A glutamate on an acidic loop of the DUF6985 domain-containing protein from Corynebacterium durum lay at the centre of the site addressed by a 63-residue, three-helix minibinder. All structures here were computed, and each change in binding was a model's prediction for that variant's interface, not a measurement.

Target sequence: MQEMSEVSIPGVGHFAFEEVWDEYTSADVVVPGFGGLEGHFYMAGNVLDAAGLDRIGAAITAFLSPRVDFIAHATPYVFQQYQDWRTIGQEEGWGEYLPSLSQPELVWDLVQIGNEFQIVWDETFGGEVYIKVACSCEWDVEDGLILVFKGGSSLCTVGFGADALLNKDGSIYQPL

Starting binder sequence: SGLSRQGAKNMRDRMEKRGFTEEEIQELLEIIGEAREANAETETKPQRIKRNLDILDDALARR

The glutamate, target E142, was surrounded by binder L3, N10, M11, R36, R48 and N52. Binder helix 1 ran across the target's strands, while helix 3 met an aromatic patch formed by target W85, W94 and Y97. Each candidate carried mutations in the binder and was compared with the parent sequence, the best design up to that point.

Judged against the parent sequence, K9->N conferred no change in predicted binding. The helix 1 lysine had packed against target E116, and asparagine hydrogen-bonded to it instead, while binder R5 gained a salt bridge to the same glutamate. The new contacts apparently did no more than replace the old, and K9 stayed.

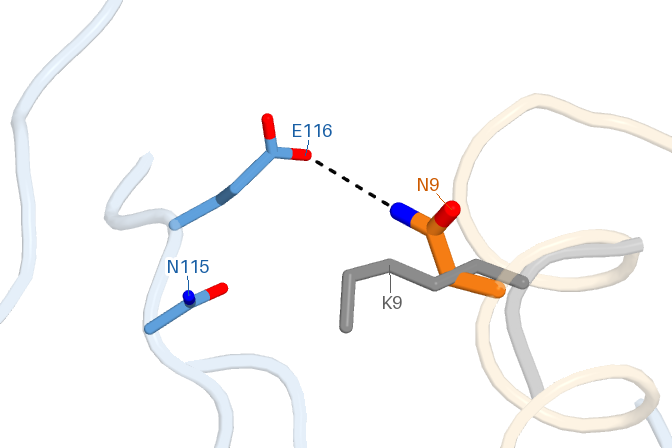
K9->N beside target N115 and E116, with the old side chain in gray, the new in orange and target residues in blue. Only one of the repeated predictions is pictured each time, with dashes for its possible hydrogen bonds; the text goes by what most predictions agree on, which may be fewer bonds.

Consider I49->F, which greatly worsened predicted binding. On helix 3, isoleucine had rested against target W85, W94 and D140. The variant could not be placed on the target with confidence, so its contacts were unknown, but a rigid phenyl ring may have fitted that space poorly.

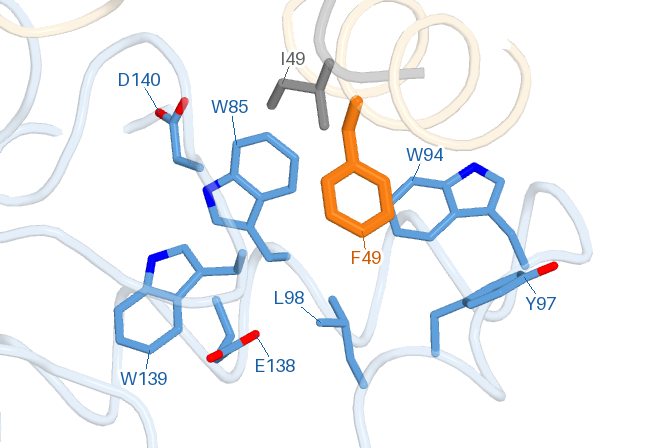
I49->F among target W85, W94, Y97 and D140.

In the model, R5->S + N10->Y seemed to hurt binding severely. Binder R5 had lain against target W21 and paired with E23, while binder N10 had hydrogen-bonded to the backbone of target E142 and D143. No reliable complex emerged, and the damage could not be assigned to either helix 1 mutation alone.

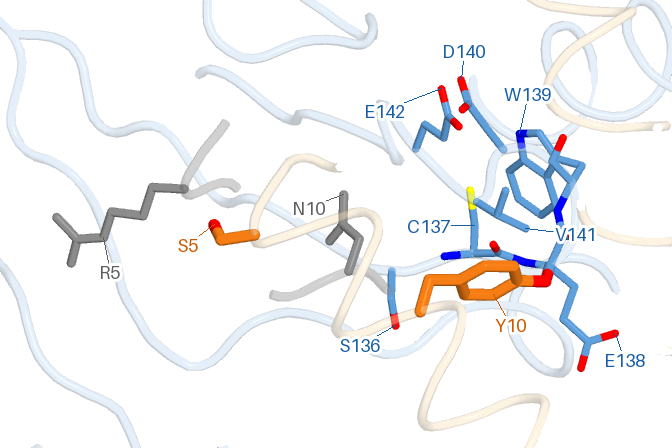
R5->S + N10->Y, with target S136, V141 and E142 among the residues drawn.

M11->L + D13->N was a predicted gain for binding. Leucine covered target V141 and E142 as methionine had, and asparagine, like aspartate, only grazed target Q112 and S136. Binder K9 gained a salt bridge to target E116. A less flexible side chain at 11 or one fewer negative charge near an acidic surface could have helped, but the two were not separated. Both mutations entered the parent sequence.

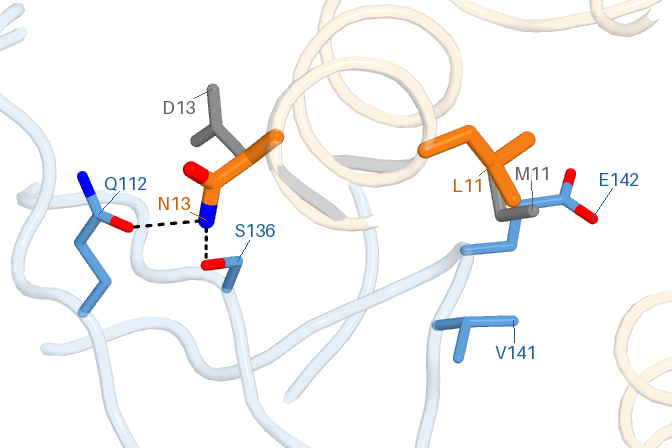
M11->L + D13->N near target Q112, S136, V141 and E142.

With I49->V, binding was expected to decrease relative to the new parent sequence. Valine reached the same three target residues as isoleucine, but binder P46 lost its backbone hydrogen bond to target W94, and binder K45 and L53 lost packing on target D143 and V141, respectively. Removing one carbon seemingly changed how helix 3 was seated.

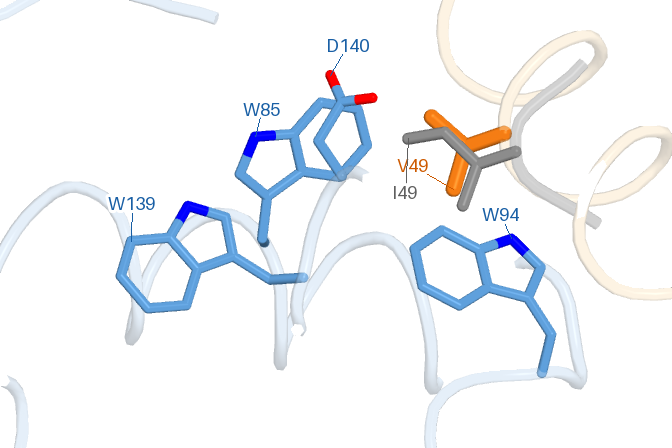
I49->V against target W85, W94 and D140.

I49->R, when placed in the parent sequence, shifted predicted binding sharply downward. Arginine still lay against both target tryptophans, and it traded packing on target D140 for a salt bridge to E96 and a hydrogen bond to the W139 backbone. However, binder P46 lost its hold on target E92 and W94, and binder K45 no longer packed on target D143. The added polar contacts evidently did not compensate for a poorer fit.

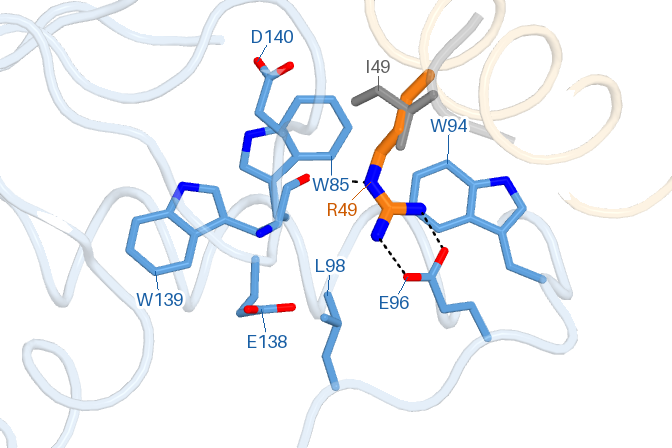
I49->R with target W85, W94, E96 and W139.

Compared with the parent sequence, I49->L conferred greatly diminished binding in the model. Leucine touched the same target residues as isoleucine, yet binder K45 and P46 suffered the same losses as with arginine. Since the two isomers differ only in where they branch, shape appeared to matter beyond hydrophobicity. Valine, which shares isoleucine's branch point, had been the least damaging replacement. I49 was retained.

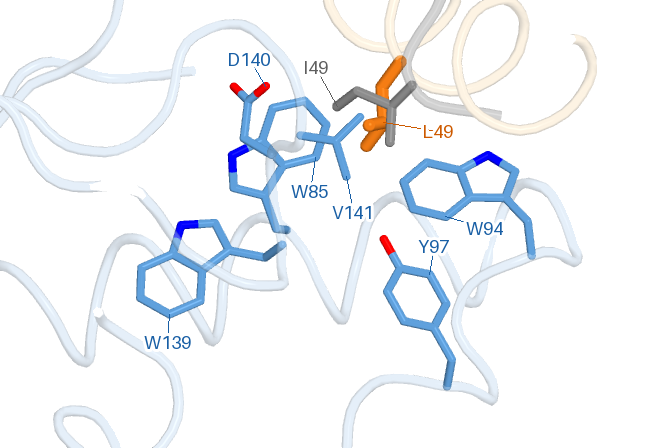
I49->L beside target W85, W94 and D140.

N10->D worsened modelled binding by a wide margin. Asparagine had hydrogen-bonded to the backbone of target E142, whereas aspartate bonded to target S136 and the D143 backbone. Binder S4 and G7 gained hydrogen bonds to target D143, but binder K45 lost its salt bridge there and P46 its bond to target W94. Aspartate cannot donate hydrogen bonds as an amide does, and its charge probably sat badly against the acidic loop.

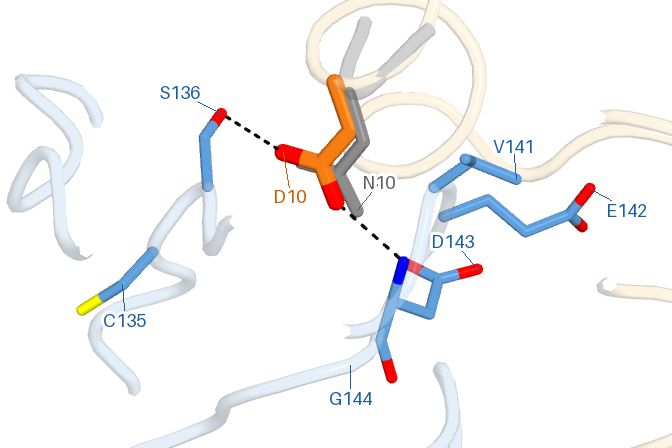
N10->D near target S136, E142 and D143.

N10->Q also seemed to hurt predicted binding badly. Glutamine preserved the amide but contacted only target S136, giving up both the packing and the backbone bond at E142. Binder P46 and L53 also lost contacts with target W94. Together with the aspartate result, this suggested that the position needed both a neutral amide and asparagine's short reach.

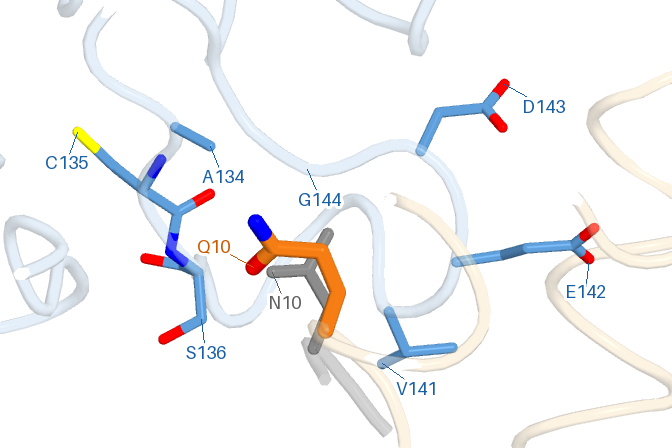
N10->Q alongside target S136, E142 and D143.

R5->M was a loss for predicted binding. Methionine packed on target W21 as arginine had, but could not form the salt bridge to target E23. With no other contact changing, the charge pair was the likely difference, and R5 stayed.

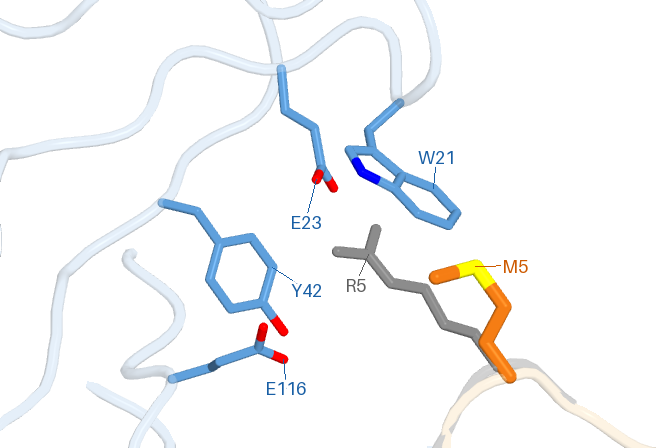
R5->M next to target W21 and E23.

Once R14->W was introduced, binding was expected to increase. On helix 1, arginine had formed a salt bridge and a backbone hydrogen bond with target E138 and had packed on V141. Tryptophan kept a hydrogen bond to E138 and the V141 packing, while binder R18 took up the salt bridge and binder L56 reached target V141. The indole plausibly offered a broader nonpolar surface while still donating a hydrogen bond. W14 joined the parent sequence.

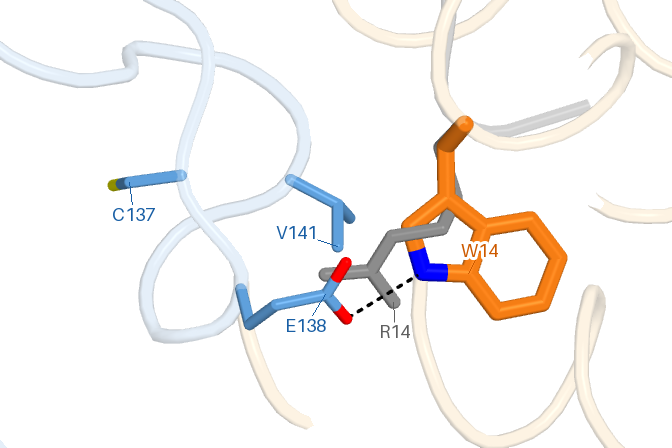
R14->W beside target E138 and V141.

K9->E + N52->Y shifted modelled binding unfavorably. Binder K9 had engaged target N115 and E116, but glutamate found no stable partner. On helix 3, tyrosine replaced asparagine's hydrogen bond to target E142 with packing on V141 and E142. Among other changes, binder R48 lost its salt bridge to target D143. Charge repulsion at 9 and bulk at 52 were both plausible causes, and neither mutation was kept.

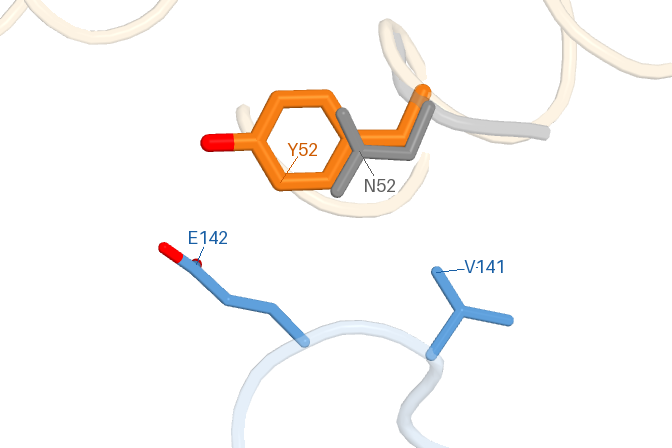
N52->Y against target V141 and E142.

Judged against the parent sequence, N13->R + K45->R conferred weaker predicted binding. Binder N13, by then hydrogen-bonded to target Q112 and S136, gave way to an arginine that merely packed on Q112. On helix 3, K45 had bridged target D140 and D143, whereas arginine paired only with D140. Binder R36 picked up target D143, but N10 and W14 each lost a hydrogen bond. Extra positive charge was apparently not sufficient, although the two effects could not be disentangled.

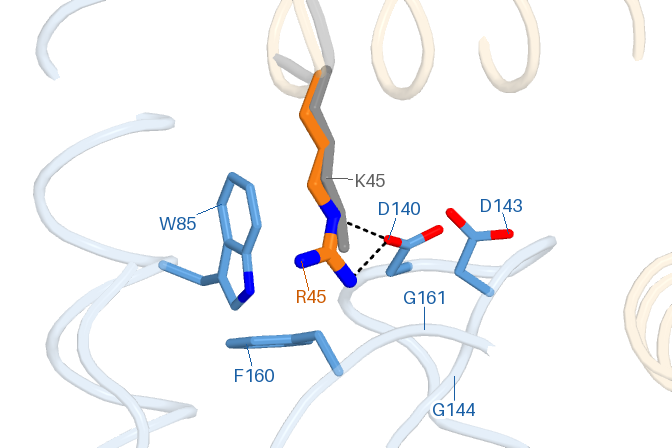
K45->R among target W85, D140, D143 and F160.

Consider E43->Y, which worsened predicted binding. Neither side chain at this binder loop position made lasting contact with the target. Binder W14 lost its hydrogen bond to target E138 and L56 its packing on target V141, but no direct contact explained why. E43 remained.

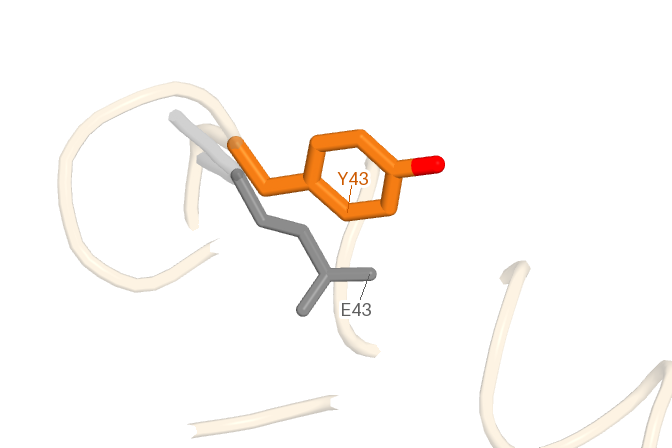
E43->Y, with no target residue near enough to be drawn.

L11->H appeared to hurt binding in the model. Leucine had covered target V141 and E142, while histidine packed only on V141 and hydrogen-bonded to its backbone. Binder K17 gained polar contacts, but L3 and N10 stopped packing on target E142, and Q6 left target A134. A flexible or branched nonpolar chain, as in methionine or leucine, seemed to suit this spot better than a polar ring.

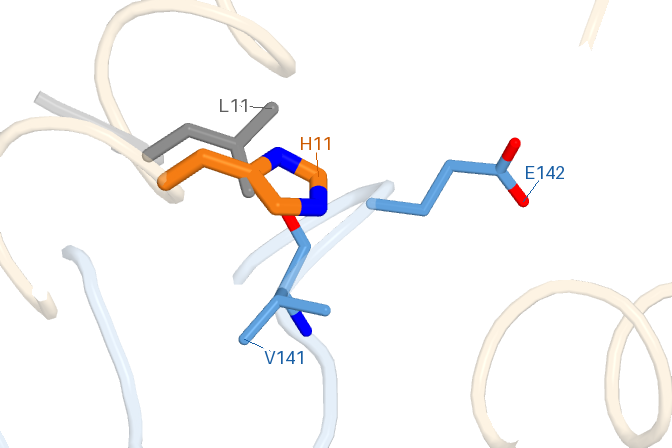
L11->H beside target V141 and E142.

D57->L was a gain for predicted binding. The helix 3 aspartate had no consistent partner, whereas leucine packed against target Y97. Binder W14 gained a hydrogen bond to that tyrosine and K17 a salt bridge to target E138, although binder L53 lost contact with target V141. Leucine probably extended the hydrophobic face of the helix while removing a negative charge, and it was carried forward.

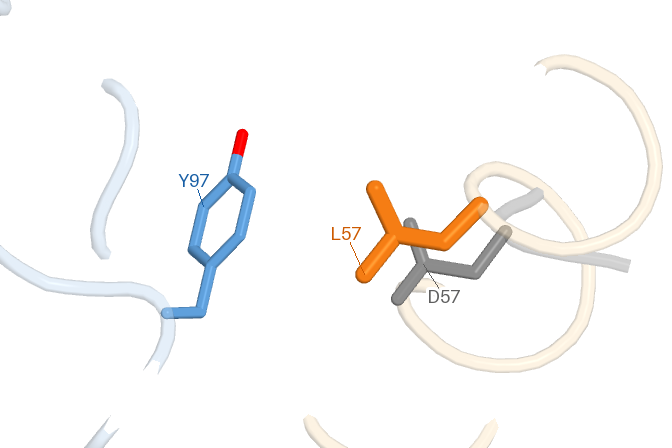
D57->L next to target Y97.

With Q47->L, binding was expected to stay level with the parent sequence. Both side chains on helix 3 only brushed target E92, and no other contacts changed. Leucine presumably had little surface to bury there, so Q47 stayed.

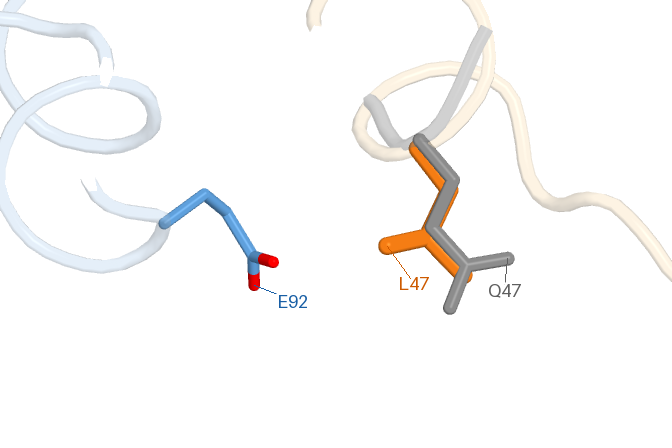
Q47->L near target E92.

R36->K, when placed in the parent sequence, left predicted binding where it was. From helix 2, lysine packed on target E142 and formed a salt bridge just as arginine had. Binder R48 gained packing on that glutamate, while W14 and L53 lost contacts with target Y97. Either positive side chain seemed adequate, and R36 was retained.

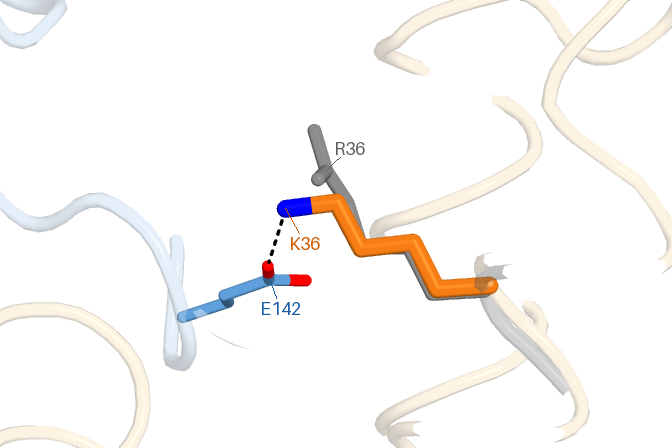
R36->K beside target E142.

Against the parent sequence, R18->Y conferred no change in modelled binding. The helix 1 arginine had hydrogen-bonded to target Y97 and formed a salt bridge with E138, whereas tyrosine packed on E138 and hydrogen-bonded to it. Binder W14 lost its bond to target Y97, and binder D54 gained one. The exchanges apparently balanced, and the mutation was not adopted.

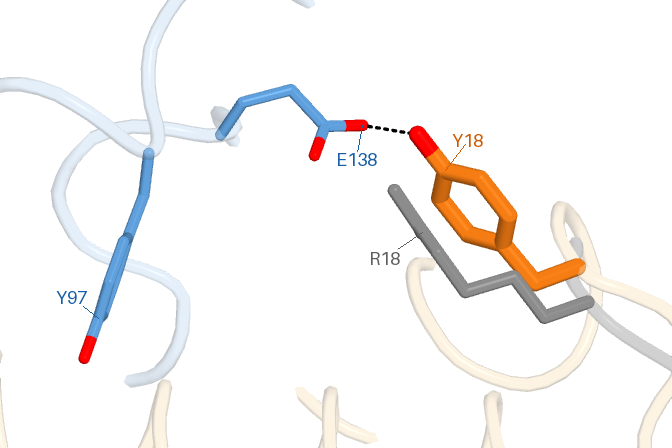
R18->Y with target Y97 and E138.

The best design therefore carried M11->L + D13->N + R14->W + D57->L. It was predicted to bind far better than the starting binder, with a confidently modelled interface.

Final binder sequence: SGLSRQGAKNLRNWMEKRGFTEEEIQELLEIIGEAREANAETETKPQRIKRNLDILLDALARR

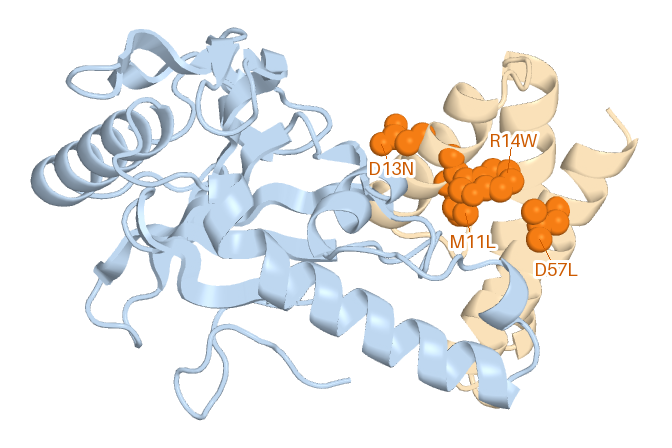
The final complex, with the target in pale blue, the binder in pale orange and side chains that differ from the start as orange spheres.

For this target, the predictions favored a close fit to the aromatic patch combined with precise polar contacts along the acidic loop. Binder position 49 needed isoleucine against target W85 and W94, and position 10 needed asparagine at the loop backbone, with even near relatives faring poorly at both. Leucine at 11 and tryptophan at 14 suited target V141, and leucine at 57 suited target Y97. Positive charge was favored at binder 5, opposite target E23. The best design also kept R36, K45 and R48 against the loop's carboxylates, with N13 and N52 as polar neighbours, though of these only R36 was varied alone. Binder positions 9, 18, 36 and 47 each tolerated an alternative. The predictions argued against negative charge at 10, a polar ring at 11, tyrosine at 43, and new contacts made at the expense of the seating of binder K45 and P46 on the target.